Biochemist: Exposed strands offer backbone groups that need hydrogen-bond partners, beside a mix of greasy and charged side chains. How does a minibinder satisfy both on this DUF4402 domain-containing protein from a Spirochaetaceae bacterium?

The target is: MLLSAVVLRAEEITPNDLEDALQLLLNQALSVEISARIVENGQETVWTMELSRVTISGRAVTVRLDGSNVVVVVQFTPYIAEDASVLLVAQGQTWVTTSESQDAVYRTAFRSIPINLGEPVVFLPLGNHPIDVNVDTDTDGAFNIELEVRVEPYVGMRTEE

The starting binder is: NDDYYYVYIRDKRTGRYWYVYLDDDDIGAVFVVDAYGKRYVFDPDDDFDYEDDDVLIIARRVR

The two are predicted to dock like this:
């Protein structure tokens, strides 16, 4: 009866070493799932854009949305900790143009959000204050943009349901 | 590189439009959902065109 060489050599690959290697591979690739919602009249979703991007811990992904009177650029950077918790850093830049302004109004927004893998969070690159894109009306906050973001481990092939 | 993918949405009732730009990074899935829950599914490797009385949707890869 021959014993397995793997059993006799404690310095070779063990089940814990394989598990550690799998954890490292899992931490190397992340899927950033983004749902961009255009919300009108403060409450009614008009359009939803759903997309995913692949990255790694510490590497930003960028989304750009251009509308009639607004440009939104947001970078999302996920940071994975050892306990599989996620710190999501969101940095937004916005340019809002009105018919009465000579220049676009430039704003920035920054959030550092602790989340779990698979946990959705909402980032508001335009903030919650009124947006005056339609200067010819008194309807402040005529629309807003909500970016709902989740961070998942990347699985190279997805099965549609 | 200069490759990118975009989705253009024009609401014909209001004249409002949106461009969503994506670098040619690893794009997984791209969907648009309207206010009535209708889904428009895009293949990032193909052009997409849809138009009715209320909306125009175009998706393109630009090299």

Structural biologist: Its second strand pairs with target R64 and D66, and its third with the stretch from V46 to S52. Every structure and outcome here is computed, and none is measured in an assay.

Biochemist: Each variant builds on the template, the best design so far, and replacements always refer to the binder. What does A29S do?

Structural biologist: A29, in the third strand, hydrogen-bonds through its backbone to target S52. The variant ranks better and becomes the template. Serine adds backbone pairing and a side-chain hydrogen bond with S52, probably securing this end of the strand.

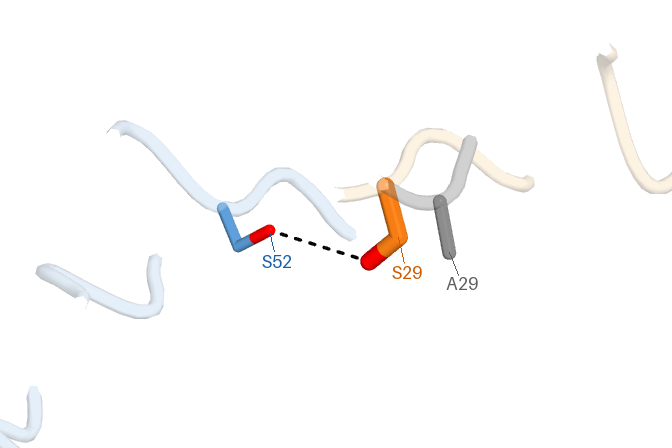
A29S beside target S52, with the old side chain gray, the new one orange and target residues blue. Throughout, dashed lines are the polar contacts of just the one model drawn; some don't hold up in repeat predictions, and the text doesn't count them.

Biochemist: And Y21K+V32T?

Structural biologist: Y21 pairs with target R64 and lies against R64 and D66, while V32 covers target W47 and M49. This ranks far worse. Lysine only grazes R64, and threonine trades its packing for a backbone bond to target E50. Either loss could be responsible.

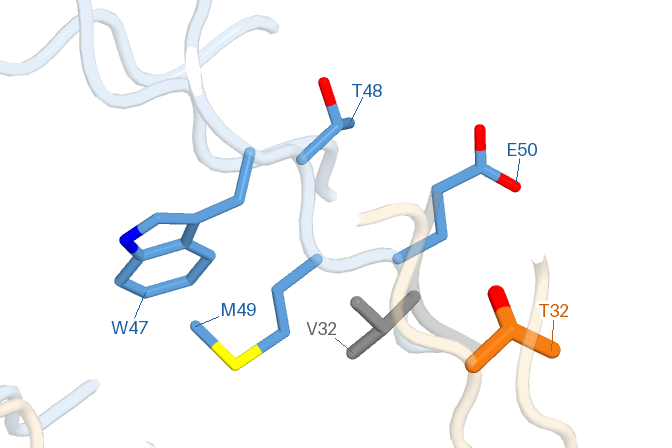
V32T with target W47, T48, M49 and E50.

Biochemist: What about Y6L+R10Y, in the first strand?

Structural biologist: Neither original residue has a steady target contact. The ranking is essentially unchanged, so the template stays. The new side chains make no lasting contact either.

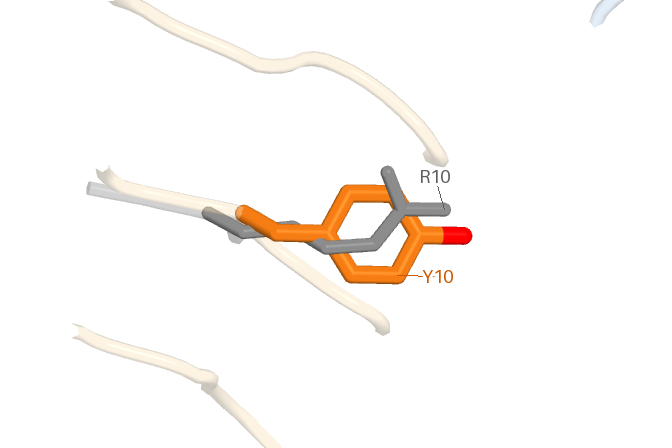
R10Y, with no target residue near enough to draw.

Biochemist: How does D34S fare?

Structural biologist: D34 rests against target W47. The replacement is expected to reduce affinity. Serine gains a backbone bond to target T48 but leaves W47, suggesting that aspartate's fit there matters.

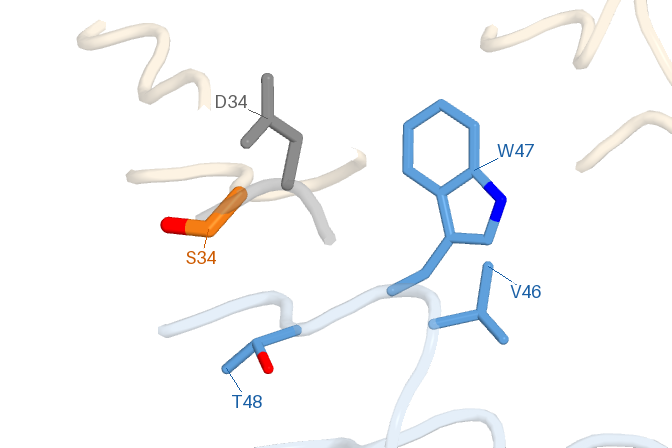
D34S near target V46, W47 and T48.

Biochemist: What happens with R16K+W18H?

Structural biologist: R16 forms a salt bridge with target E40, and W18 contacts target I38, D66, G67, F143 and I145. The pair ranks far worse, with no reliable pose to inspect. A smaller, more polar histidine may fill that largely hydrophobic patch poorly, but lysine could share the blame.

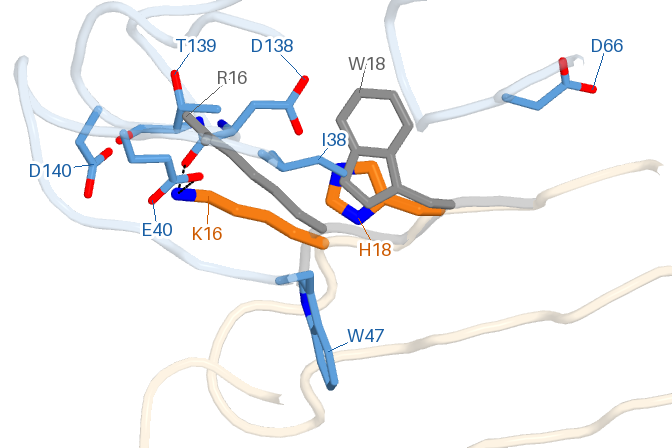
R16K+W18H with target I38, E40, W47, D66 and D138 to D140.

Biochemist: And I27A+V55M?

Structural biologist: Loop residue I27 brushes target S52 and R53, while V55 sits against target W47. This variant ranks worse. Alanine keeps the glancing contacts, but methionine loses W47, and binder G28 stops pairing with S52. Both losses may contribute.

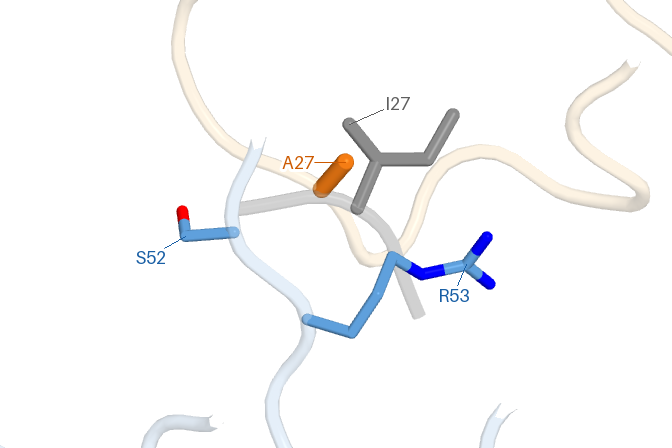
I27A near target S52 and R53.

Biochemist: What of Y19R+V33T?

Structural biologist: Both positions pair through the backbone, Y19 with target D66 and V33 with target T48. Together the replacements are expected to enhance affinity, and they enter the template. Both pairings persist, while binder Y17 gains packing on D66 and backbone pairing with target S68. Arginine may suit the acidic neighborhood, though no salt bridge appears and neither replacement can be credited alone.

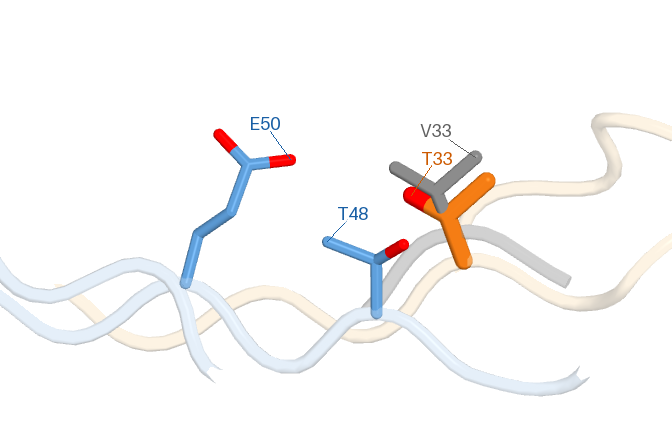
V33T beside target T48 and E50.

Biochemist: Does G15N matter?

Structural biologist: G15 only skims target S68. The variant ranks about level and is not kept. Asparagine makes the same faint contact.

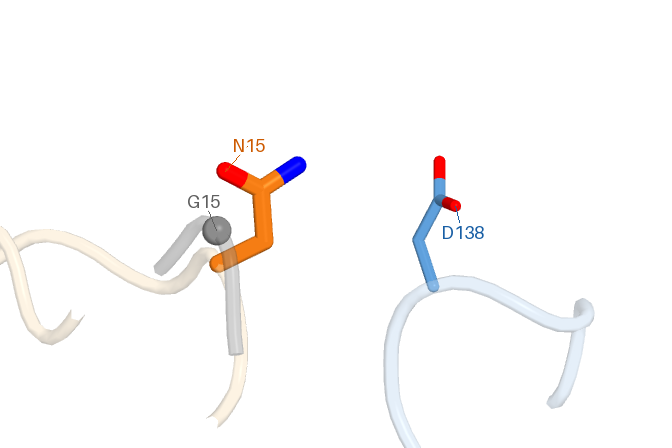
G15N with target D138.

Biochemist: How about F31W+D34F?

Structural biologist: F31 pairs with and leans on target E50, and D34 contacts target W47. A large reduction in affinity is expected. Both contacts survive, and tryptophan even adds a hydrogen bond to E50, but binder Y17 loses its bonds to target S68. The added bulk may shift the binder.

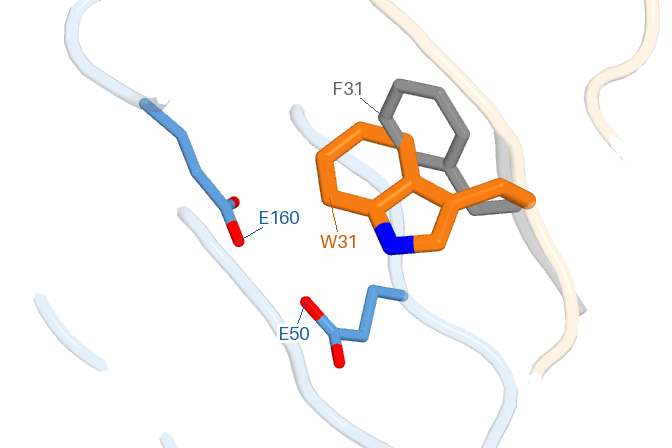
F31W with target E50 and E160.

Biochemist: And S29A+D34L?

Structural biologist: S29 pairs with target S52, while D34 lies on target W47. This ranks far below the template. Alanine loses the pairing and leucine scarcely reaches W47, plausibly loosening both ends of the third strand.

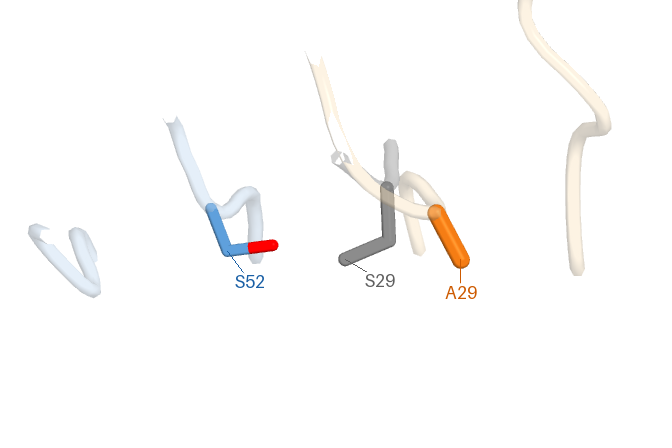
S29A beside target S52.

Biochemist: What comes of Y17W+R39E?

Structural biologist: Y17 lies along target D66, G67 and S68 and hydrogen-bonds to S68, while R39 grazes target E50. The result ranks worse. Tryptophan keeps the packing without the hydrogen bonds, and glutamate makes no steady contact. The lost bonds or the charge reversal near E50 could explain it.

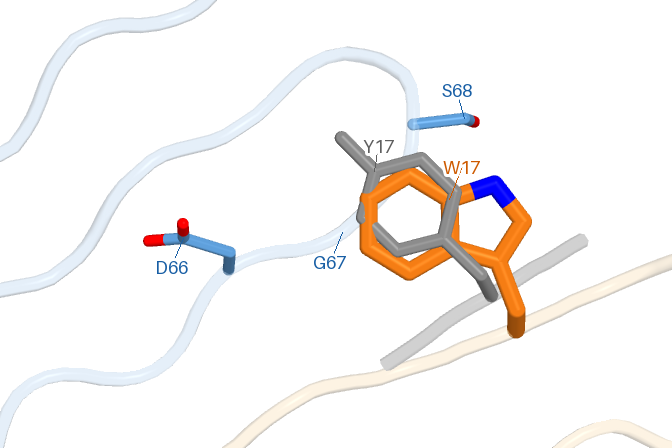
Y17W along target D66, G67 and S68.

Biochemist: And S29V by itself?

Structural biologist: S29 supplies that backbone pairing with target S52. Valine is expected to reduce affinity. It loses the pairing and only brushes target E50 and L51. Since serine also outranks alanine, its hydroxyl probably helps hold the strand in place.

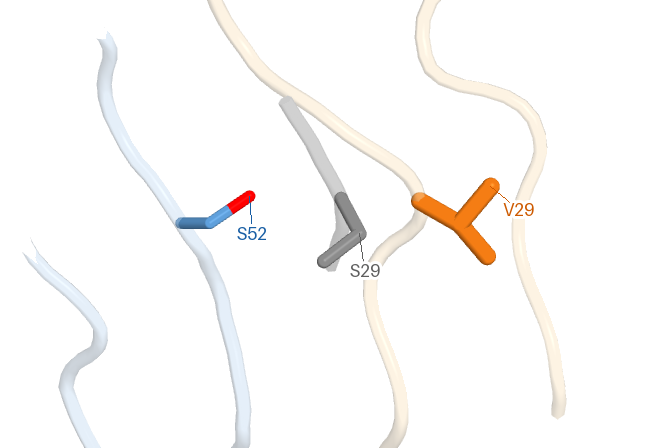
S29V beside target S52.

Biochemist: What about T14S+F31Y?

Structural biologist: Loop residue T14 has no steady partner, and F31 pairs with and rests on target E50. The ranking hardly moves, and the template stands. Serine just reaches target T139, while tyrosine preserves the E50 contacts, so the extra hydroxyl seems tolerated.

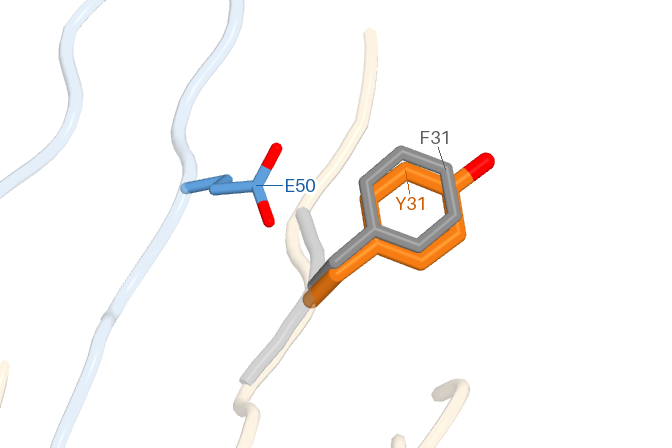
F31Y against target E50.

Biochemist: How does Y21F+D34P do?

Structural biologist: Y21 pairs with target R64, lies against R64 and D66, and now hydrogen-bonds to D66. D34 contacts target W47. The variant ranks far worse. The packing remains, but phenylalanine loses the D66 hydrogen bond, and binder Y17 stops pairing with target S68. Proline may also distort the end of the third strand, so the cause is unresolved.

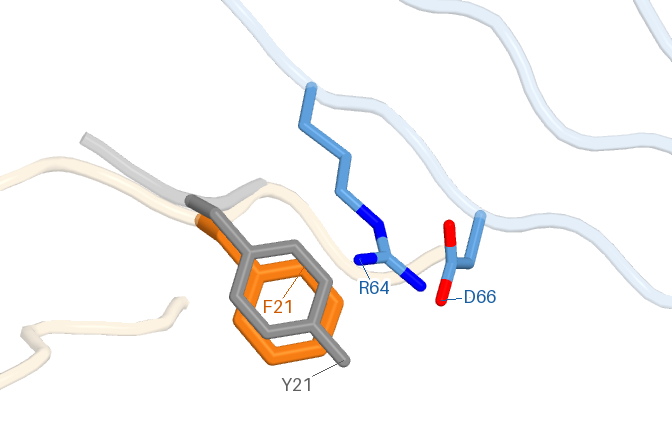
Y21F with target R64 and D66.

Biochemist: And T14R+Y40F?

Structural biologist: Neither T14 nor Y40, in the fourth strand, touches the target steadily. This ranks better and becomes the template. R14 forms a salt bridge with target E40 and packs on target V46, while F40 makes no steady contact. Arginine's reach and charge are the likely reason, although it is not tested alone.

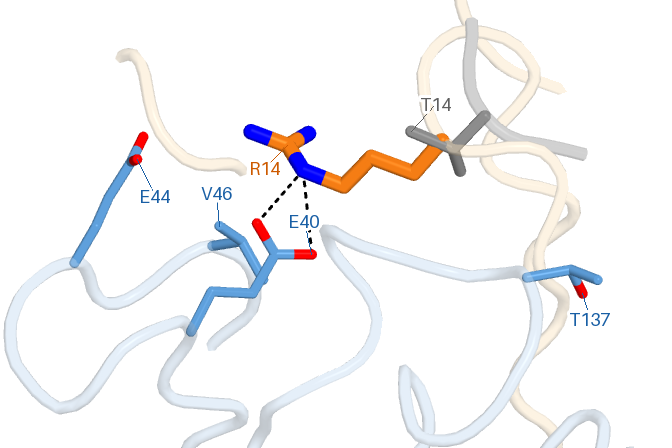
T14R with target E40, E44, V46 and T137.

Biochemist: What does D26L+F31T do?

Structural biologist: Loop residue D26 pairs with and packs on target V54 and forms a salt bridge with target R59. F31 pairs with and covers target E50. Affinity is expected to fall sharply, and no dependable pose emerges. Removing the charge, the aromatic ring or both may be the cause.

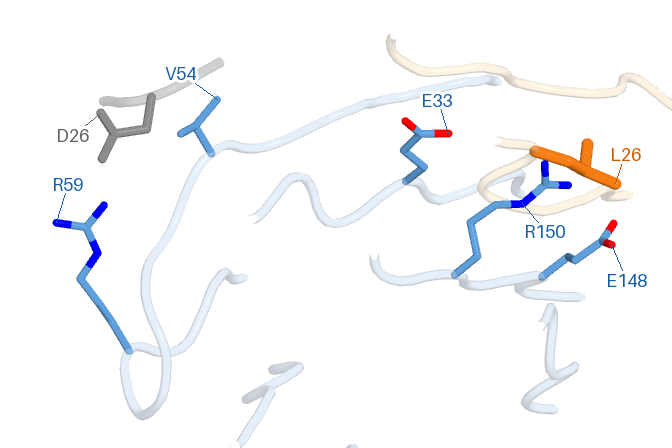
D26L, laid onto the earlier design's pose, with target E33, V54, R59, E148 and R150.

Biochemist: And D23E+G28L?

Structural biologist: D23 lightly touches target R53 and T62, and G28 pairs with target S52. The variant ranks about the same and is not adopted. Glutamate still grazes R53. Leucine keeps the pairing and adds packing on target S52, R53, V54 and Y154, so these contacts do not explain the lack of gain.

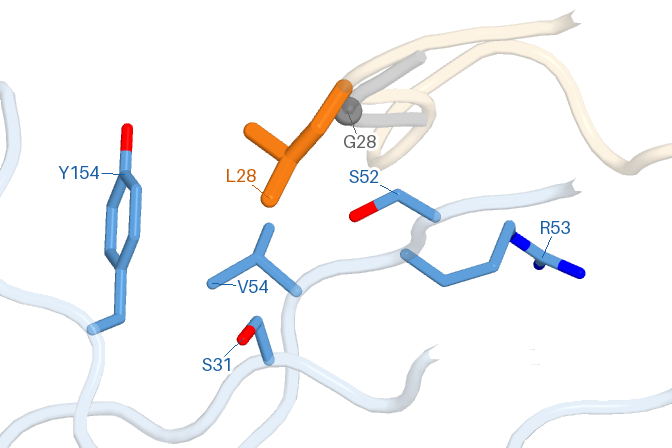
G28L among target S31, S52, R53, V54 and Y154.

Biochemist: Which design is best overall?

Structural biologist: The one carrying T14R+Y19R+A29S+V33T+Y40F, which ranks far better than the start and has a confidently predicted interface.

Its sequence is: NDDYYYVYIRDKRRGRYWRVYLDDDDIGSVFVTDAYGKRFVFDPDDDFDYEDDDVLIIARRVR

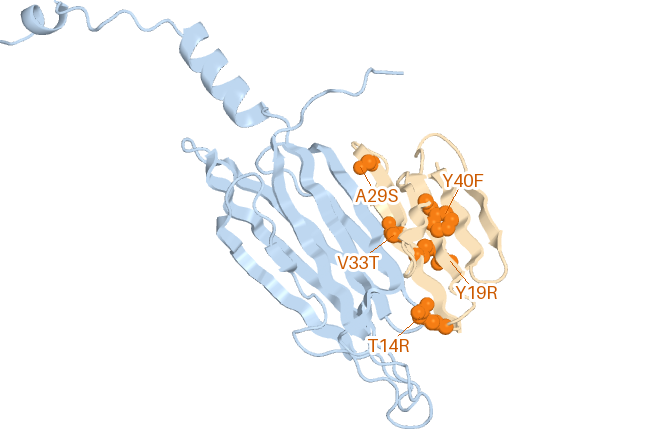
The final complex, with the target pale blue, the binder pale orange and the changed side chains as orange spheres.

Biochemist: So what does this target want from a binder?

Structural biologist: The predictions favor two paired strand edges, one along target V46 to V54 and the other along R64 to S68. Between them, binder W18 covers the patch around target I38, V70 and F143, while V20, V32 and V55 supply hydrophobic contacts to target M49 or W47.

Around that core, they favor serine at binder position 29 for target S52, aspartate at 34 against W47, and tyrosines at 17 and 21 near S68 and D66. Phenylalanine or tyrosine appears to suit 31. Complementary charges line the rim, with binder R14 meeting target E40 and binder D26 meeting target R59. R19, T33 and F40 come with favorable pairs, but their separate value is unknown.

The predictions argue against alanine or valine at 29, replacing D34, and combinations that shrink W18 or strip away strand pairing. Only the preferences at 29 and 34 have support from single replacements, so the rest are more tentative.